# Fitting an antibody to a helical Pseudomonas peptidase sequence

How can an antibody grip helices on which small, greasy side chains lie beside charged ones? Covering nonpolar surface releases water, but burying a charge is costly unless it finds a partner. The target, a Pseudomonas peptidase or possibly one domain of it, poses both problems.

Target: MPLTKANQQLRRDLKAIALNLEQSCVDLGKLAEKLSDADAIALAGLVGTLYEESSRLAGYADEVKARRIVRGKAQ

Starting antibody Fv: VH: EVQLVESGGGLVQPGGSLRLSCAASGFTYDDYTAHWVRQAPGKGLEWVASIRTKNGKTYYADSVKGRFTISADTSKNTAYLQMNSLRAEDTAVYYCARSPSSGSLSSDDYWGQGTLVTVSS VL: DIQMTQSPSSLSASVGDRVTITCRASQSIHYNLAWYQQKPGKAPKLLIYSDRYLESGVPSRFSGSRSGTDFTLTISSLQPEDFATYYCQQENFLGIWTFGQGTKVEIK

Folding the sequences together gives this model.
């Protein structure tokens, strides 16, 4: 059974946000090449946190596909 | 076709020196990081050193700092590991590898076949 | 420095079993976590890059996943050619690599 339009859109939105966060992590990694070693290591910790959030959102998109997360109708 | 070929391994006495080479073909080192990784007999993989060829920055494992020097000659498309003050615990197969610049999502890692370094009286 | 704690250090399994290997990073890392397979006398072979993407030519029974600082390699149905040692590997922004201790997968 296909997802409802609302849930198809939710899944697409979660995947798009996760991809945007991943791309931001890549771009920050390129900037790290210009930093001192200490600043690059500090930045890596922050980027790791952003990457964790991206991974969580990608996981939520999978749960929408599996119908473990469902956007209901407004009341 | 990408290839990395290590050479320069052999038998050396404690306190001696060896220079390993990693000749690259099928790509240029310009936009890559070169790595040396070693594996002692029956043990796991241990990172040794890296060089960013674009800016020449080098990084070393604590176990080799002050004794080993990684370098690259982009005109010869070759990375090197100068190993001085060798100890028995440096005995290992030494692999060279490359990775793309930091932050890449690509699967652009390649490994050589390894060269054996034996440090023994 | 980032440490990668890999578990188990060894396991015994039968052909067809589902096998799971875990790496834990000592702190948050960026997405550059890889899984390697190594057979005796051979260079390591890349299986998974960026914690979840399958390298070209690697069978689909291999998969990678992440939950926080915990990373998992799964083999859904173990095959005879999968008996090997597996390593997780992380590259930081400087180009420093850190390997897990390895997991030897042996025939039961």
């Amino acid at each position: 059974m296909p997802l409802t339009k609302a849930n198809q859109q939710l899944r697409r939105d979660l995947k798009a946000i996760a991809l945007n966060l991943e791309q931001s992590c890549v771009d920050l990694g390129k900037l790290a090449e210009k930093l001192s070693d200490a600043d690059a290591i500090a930045l890596a910790g922050l980027v790791g946190t952003l990457y964790e959030e991206s991974s969580r959102l990608a996981g939520y998109a999978d749960e929408v596909k599996a119908r473990r997360i469902v956007r209901g109708k407004a009341q | 076709e990408v290839q990395l070929v290590e050479s320069g391994g052999g038998l050396v006495q404690p306190g001696g020196s060896l220079r390993l080479s990693c000749a690259a073909s099928g790509f240029t080192y310009d936009d890559y990081t070169a790595h040396w990784v070693r594996q002692a007999p029956g043990k796991g993989l241990e990172w040794v050193a890296s060089i960013r060829t674009k800016n020449g920055k080098t990084y070393y494992a604590d176990s080799v700092k002050g004794r080993f020097t990684i370098s690259a000659d982009t005109s010869k498309n070759t990375a090197y590991l100068q190993m001085n003050s060798l100890r028995a615990e440096d005995t290992a197969v030494y692999y060279c590898a490359r990775s793309p610049s930091s932050g890449s999502l690509s699967s652009d890692d390649y490994w050589g076949q390894g060269t054996l370094v034996t440090v023994s009286s | 420095d980032i440490q990668m704690t890999q578990s188990p250090s060894s396991l015994s399994a039968s052909v067809g079993d589902r096998v799971t290997i875990t790496c834990r990073a000592s702190q948050s890392i960026h997405y550059n976590l890889a899984w390697y397979q190594q057979k005796p006398g051979k260079a390591p072979k890349l299986l998974i890059y960026s914690d979840r993407y399958l390298e070209s030519g690697v069978p689909s029974r291999f998969s990678g996943s992440r939950s926080g600082t915990d990373f998992t390699l799964t083999i859904s149905s173990l095959q005879p050619e999968d008996f090997a040692t597996y390593y997780c590997q992380q590259e930081n922004f400087l180009g420093i690599w850190t390997f897990g201790q390895g997991t030897k997968v042996e025939i039961k």

Nothing here was made or assayed, so the structures and binding effects are all predictions. HC and LC mark the antibody's heavy and light chains, each numbered sequentially, and residues without a prefix belong to the target. Each step applies swaps to the template, the best design so far, and is judged against it.

## The loops around the helices

What follows from HC S102→M, LC S28→I, LC F93→W and LC L94→P? The set is predicted to impair binding, and no reliable pose emerges. In the template, LC S28 hydrogen-bonds to E52, LC F93 rests on G29, A32, L43, A44 and V47, and LC L94 covers D37 and I41. Isoleucine cannot make that hydrogen bond, but the blame cannot be divided.

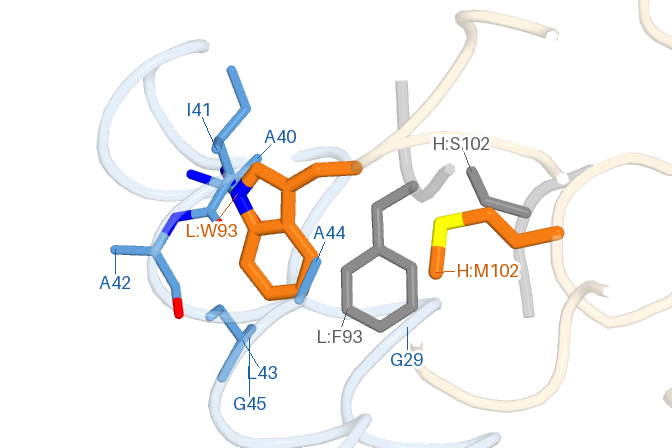
LC F93→W and HC S102→M are overlaid on the earlier pose near G29 and A40 through G45, with old side chains gray, new ones orange and target residues blue. In every panel, a dashed line is a polar contact in that particular model; the discussion ignores those that don't recur across predictions.

How do HC L105→W, LC I29→L and LC D51→K fare? They are expected to hurt. HC L105 lies against V26, while LC D51 hydrogen-bonds to Y51. Added bulk or reversed charge could disturb these contacts, though the variant's placement is too uncertain to tell.

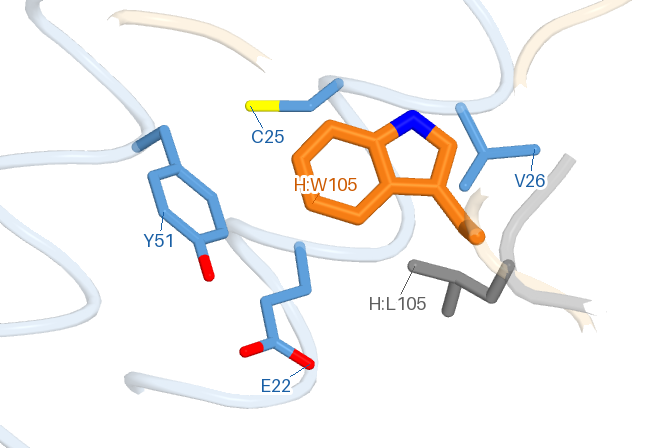
HC L105→W is shown with E22, C25, V26 and Y51.

What about HC K57→H with LC D51→M? This pair is predicted to destabilize the complex, leaving its geometry unresolved. HC K57 hydrogen-bonds to the L35 backbone and forms a salt bridge with D37. Histidine, shorter and mostly neutral, may manage neither, and methionine removes the carboxylate facing Y51.

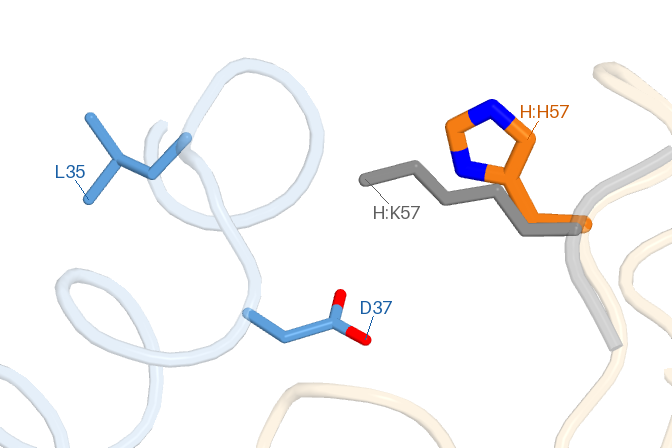
HC K57→H is overlaid on the earlier pose beside L35 and D37.

And HC K57→R alone? Predicted binding is about unchanged, so the template stays. Arginine keeps a positive charge that could suit D37, although no dependable pose confirms the pairing.

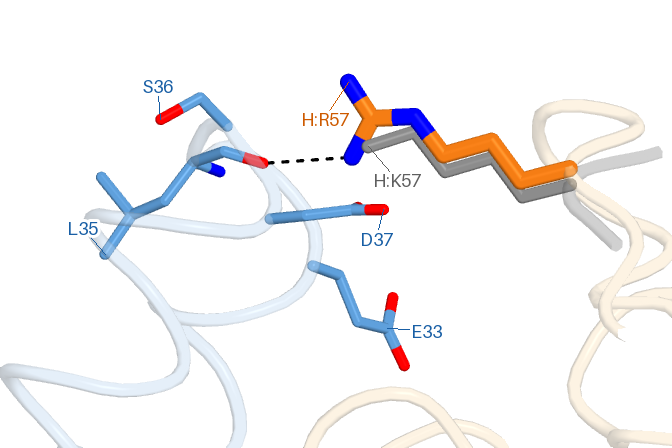
HC K57→R appears with E33, L35, S36 and D37.

What do LC I29→L, LC R52→S and LC F93→W produce? The result is expected to be a weaker binder, with no trustworthy placement. In the template, LC R52 pairs with E22 and hydrogen-bonds to Y51 and S55. Serine lacks its charge and reach, but the other swaps may also matter.

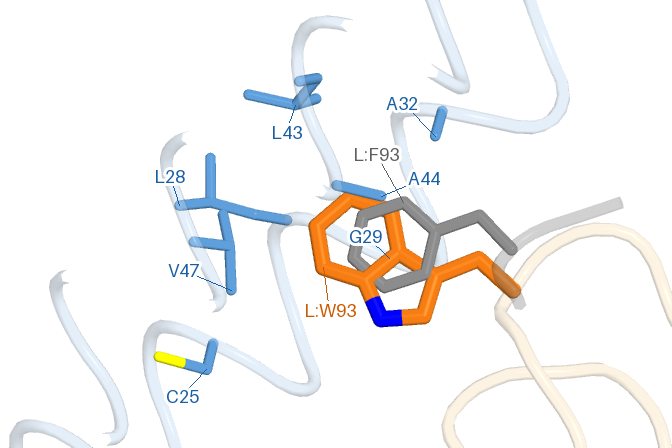
LC F93→W is drawn among C25, L28, G29, A32, L43, A44 and V47.

How does the complex respond to HC S101→D, LC S50→Q, LC F93→V and LC L94→M? Together they are predicted to impair binding. Aspartate may repel nearby E33, and valine may be too short to span the surface under LC F93. Without a firm pose, both ideas remain guesses.

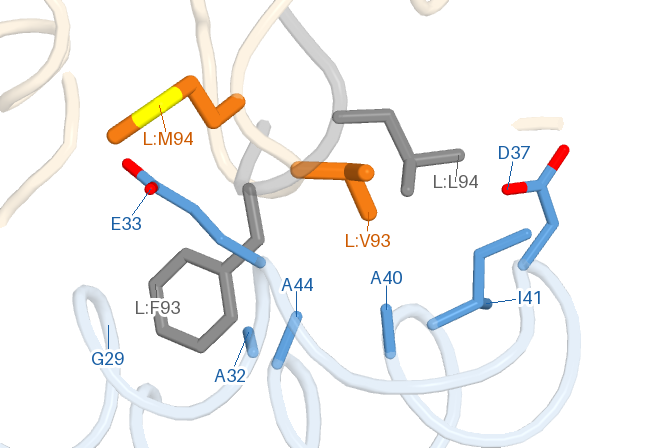
LC F93→V and LC L94→M are overlaid on the earlier pose near G29, A32, E33, D37, A40, I41 and A44.

What does LC F93→Y do by itself? It is expected to hurt. The new pose is uncertain, but the only addition is a hydroxyl, which suggests that the patch around A32, L43, A44 and V47 accommodates a polar tip poorly.

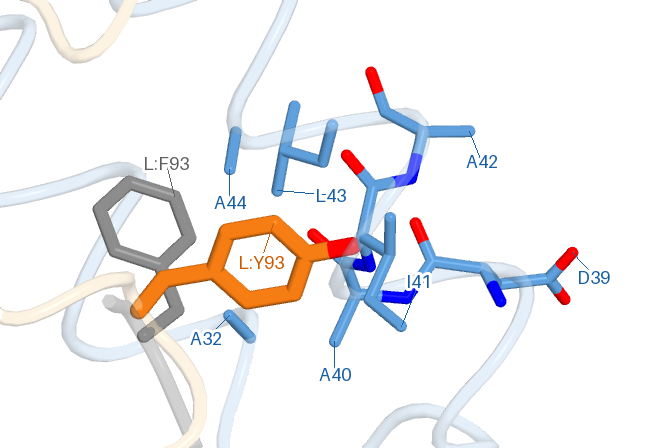
LC F93→Y is overlaid on the earlier pose with A32 and D39 through A44.

What happens with HC R52→K and LC N32→G? The pair is predicted to stabilize the complex greatly and becomes the template. HC position 52 only grazes E33 before and after, and the glycine merely brushes Y51, so direct contacts do not explain the gain.

Removing the asparagine side chain may let the loops resettle. HC S102 now meets K30, LC H30 meets A44, and the hydrogen bond from LC D51 to Y51 gives way to a new one from LC S50. LC R52 leaves E22.

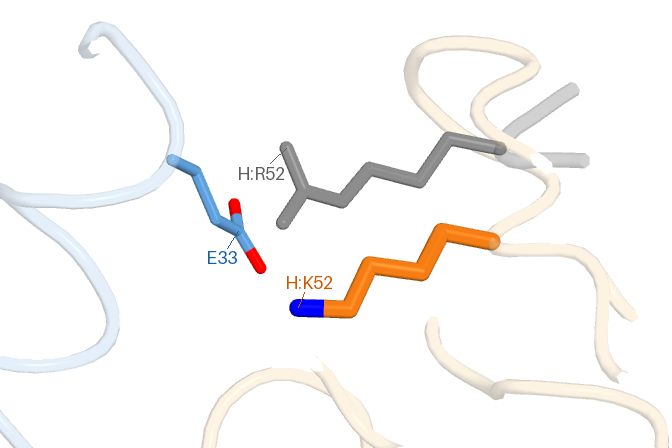
HC R52→K is shown beside E33.

## HC loop H3 and its neighbours

How does HC S102→L fare? It is expected to give a weaker binder. Serine sits against K30, whereas leucine lies on V26 and G29. A larger hydrophobic group apparently fits this spot less well, despite finding nonpolar partners.

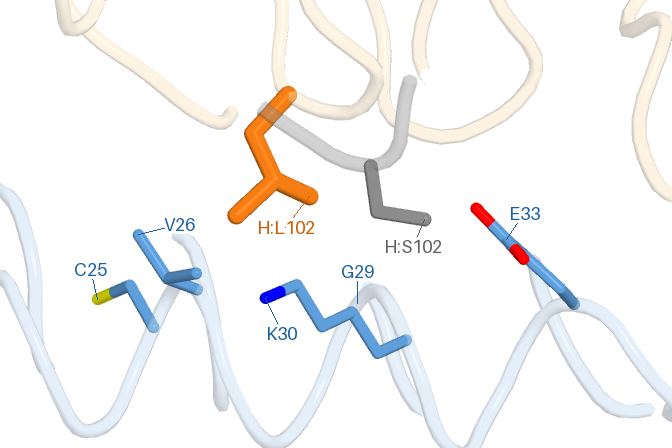
HC S102→L appears with C25, V26, G29, K30 and E33.

What comes of HC S102→W with LC R52→Y? The combination is predicted to impair binding. Tryptophan spreads over V26, G29, K30 and E33, and LC S28 gains a hydrogen bond to E52. However, the template's LC R52 hydrogen-bonds to S55, lies on A58 and pairs with D62, and tyrosine keeps only the A58 contact. The lost polar bonds may outweigh the added coverage.

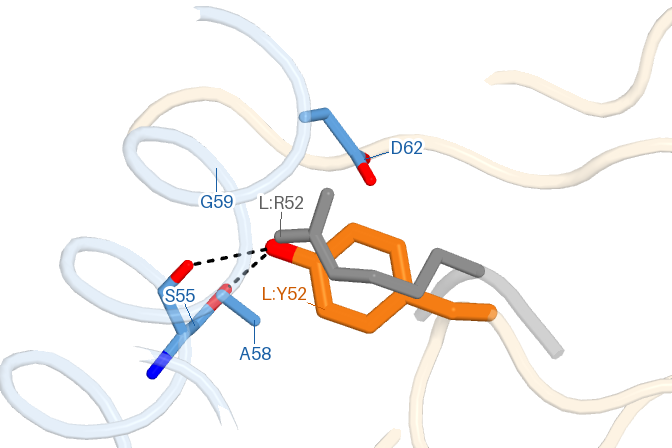
LC R52→Y is drawn with S55, A58, G59 and D62.

What about HC S101→W? This swap is expected to hurt badly. Serine only skims E33, and the tryptophan variant has no credible pose. A position with little contact may still lack room for a large ring.

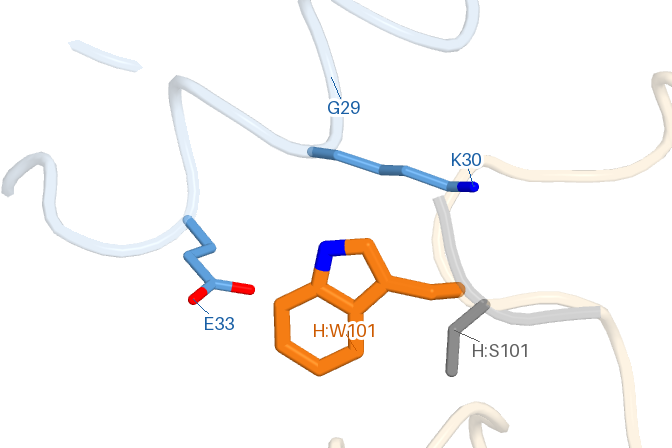
HC S101→W is shown near G29, K30 and E33.

Where do HC S102→D, HC G103→E and LC D51→H lead? They are predicted to destabilize the complex. Aspartate hardly reaches K30, glutamate settles on G29 without a salt bridge, and histidine trades a hydrogen bond to S55 for packing on Y51. HC K57 also loses the L35 backbone. New contacts with V47 and E22 seem not to compensate.

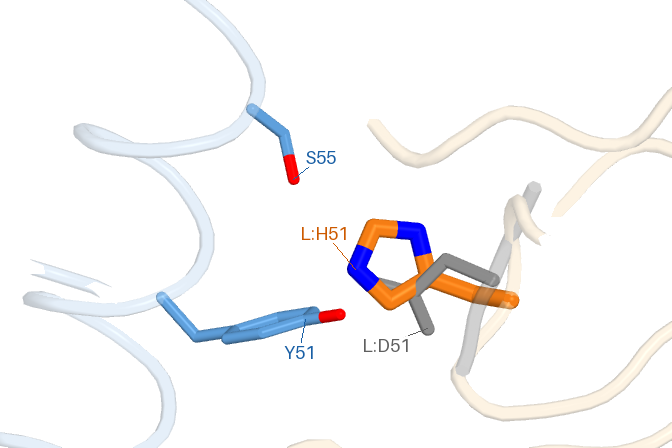
LC D51→H appears with Y51 and S55, with the old binder overlaid on the new pose.

How do HC A34→V, HC L105→Y, HC S107→D and LC G32→N perform? The variant is expected to be a much weaker binder and cannot be placed reliably. Tyrosine may crowd E22 and V26, where leucine rests. Restoring asparagine also undoes part of the earlier gain's pair of swaps, though its share is unknown.

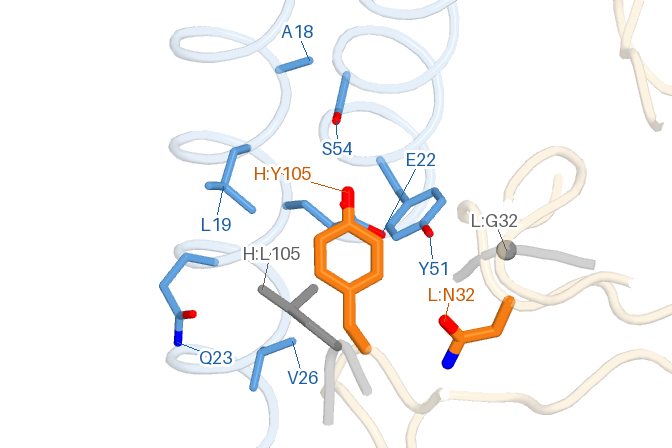
HC L105→Y and LC G32→N are overlaid on the earlier pose near A18, L19, E22, Q23, V26, Y51 and S54.

## Around E33 and the nonpolar patch

What does HC K54→S do? It is predicted to improve binding, and the template takes it on. Lysine has no lasting target contact, but serine hydrogen-bonds to E33, and HC K52 now forms a salt bridge with the same glutamate. A short donor probably suits this distance, and removing a neighbouring positive charge may help HC K52 settle.

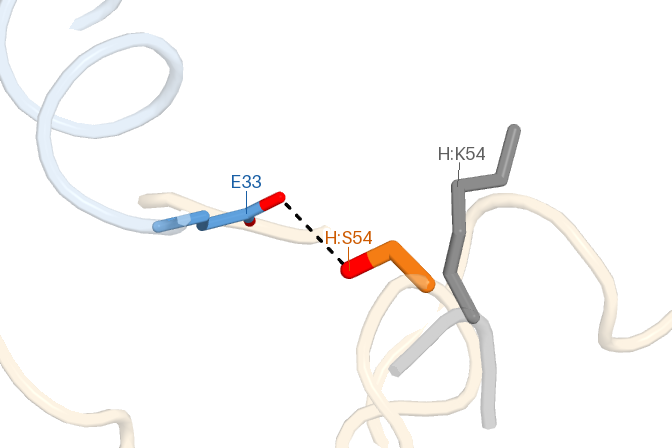
HC K54→S is drawn beside E33.

What follows from HC S102→P, LC Y53→G, LC N92→D and LC F93→M? The group is expected to help and is carried forward. Methionine keeps A32, A40, L43, A44 and V47 covered while releasing L28 and G29, and LC Y31 gains V47. Proline gives up serine's hydrogen bonds to G29, K30 and E33, and the glycine and aspartate make no persistent contact. A stiffer loop or more adaptable packing could be responsible, but neither is isolated.

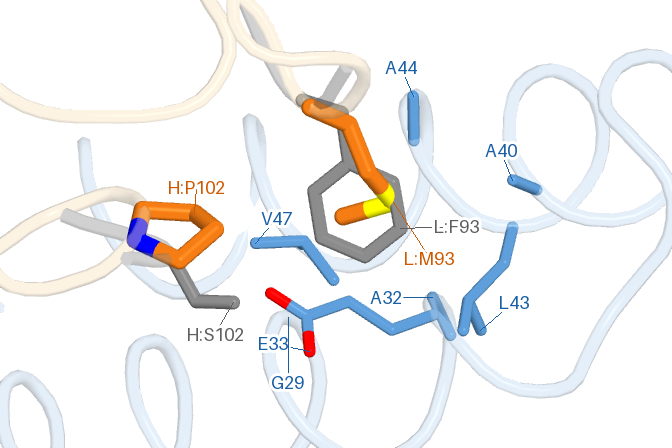
LC F93→M and HC S102→P appear with G29, A32, E33, A40, L43, A44 and V47.

What about HC P102→G with LC Y31→T? The pair is predicted to destabilize the complex severely. Tyrosine lies across C25, V47 and Y51, whereas threonine scarcely reaches Y51, and LC D51 loses its bond to S55. Glycine, like proline, touches the target lightly but may loosen the loop.

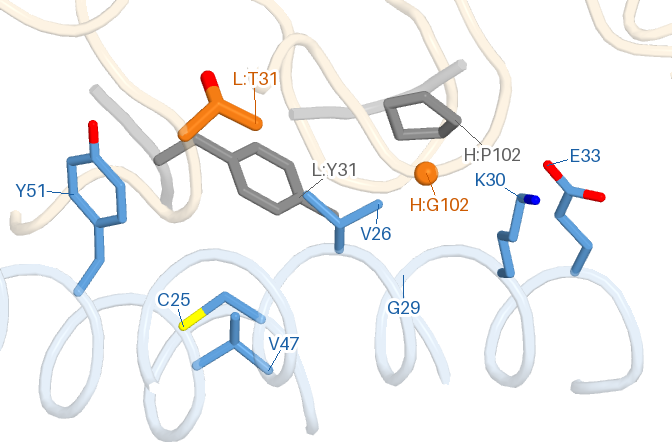
HC P102→G and LC Y31→T are shown with C25, V26, G29, K30, E33, V47 and Y51.

## Around E22 and K15

How do HC G103→R, HC L105→I and LC S50→N fare? They are predicted to impair binding sharply. Serine's hydrogen bonds to E22 and Y51 fade to glancing contacts with asparagine. Isoleucine keeps E22 but exchanges V26 for L19, while arginine only brushes V26. The lost bonds are a plausible cause, though not a separable one.

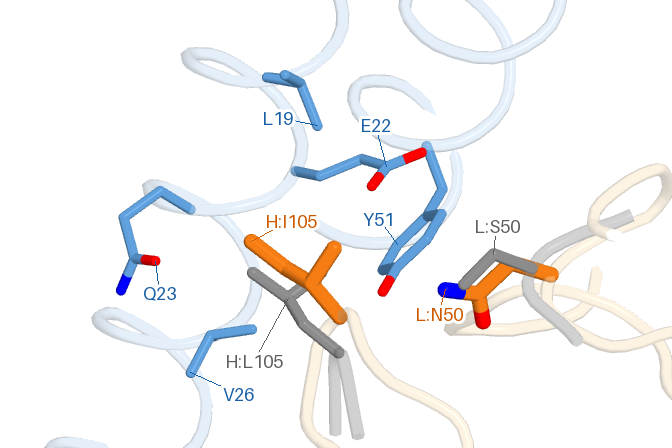
HC L105→I and LC S50→N are drawn with L19, E22, Q23, V26 and Y51.

What do HC D109→V, LC G53→E and LC E55→Q produce? The result is expected to be a stronger binder and becomes the template. Glutamate forms a salt bridge with K15, which glycine cannot reach. The other swaps remove negative charges without steadily touching the target. HC P102 takes over V26 from HC L105, while LC Y31 and LC S50 let go of Y51. The salt bridge is a likely contributor, but the credit belongs to the set.

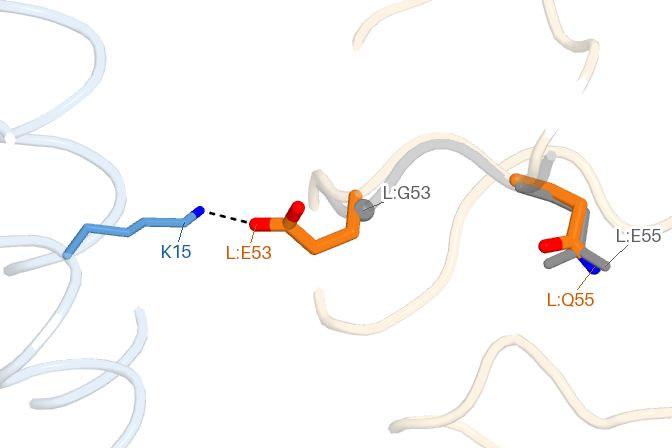
LC G53→E and LC E55→Q are shown with K15.

## What the target wants

That design is the best overall, with a confidently modelled interface and far better predicted binding than the start.

Final antibody Fv: VH: EVQLVESGGGLVQPGGSLRLSCAASGFTYDDYTAHWVRQAPGKGLEWVASIKTSNGKTYYADSVKGRFTISADTSKNTAYLQMNSLRAEDTAVYYCARSPSPGSLSSDVYWGQGTLVTVSS VL: DIQMTQSPSSLSASVGDRVTITCRASQSIHYGLAWYQQKPGKAPKLLIYSDRELQSGVPSRFSGSRSGTDFTLTISSLQPEDFATYYCQQEDMLGIWTFGQGTKVEIK

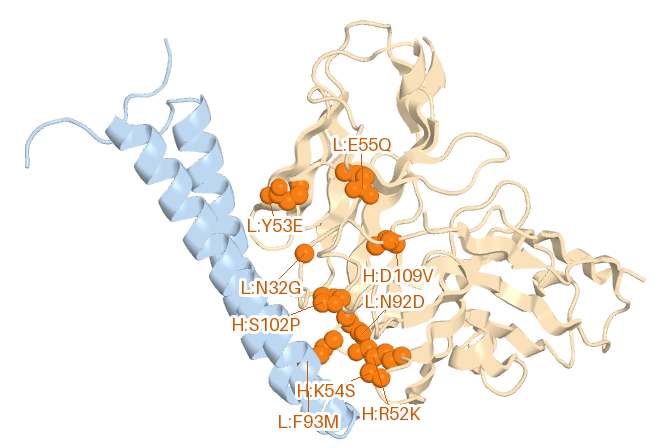
The whole final complex shows the target in pale blue, the binder in pale orange and side chains that differ from the start as orange spheres.

The predictions favor nonpolar packing bordered by well-matched polar groups. LC M93 covers A32, A40, A44 and V47, LC L94 reaches I41, and the ring of LC Y31 lies on C25 and V47. Compact HC P102 meets V26, and HC L105 now rests on Y51.

Around them, the models favor positive side chains at HC 52, HC 57 and LC 52, facing E33, D37 and D62, with LC R66 facing E52. Acids at HC 31 and LC 53 answer K30 and K15. Short polar groups at HC 54, LC 50 and LC 51 hydrogen-bond to E33, E22 and S55, and the favored designs keep glycine at LC 32.

Single swaps argue against tyrosine at LC 93, tryptophan at HC 101 and leucine at HC 102. Grouped swaps suggest, less firmly, avoiding a smaller side chain at LC 31, a large ring at HC 105, or the loss of charge at LC 51 and LC 52.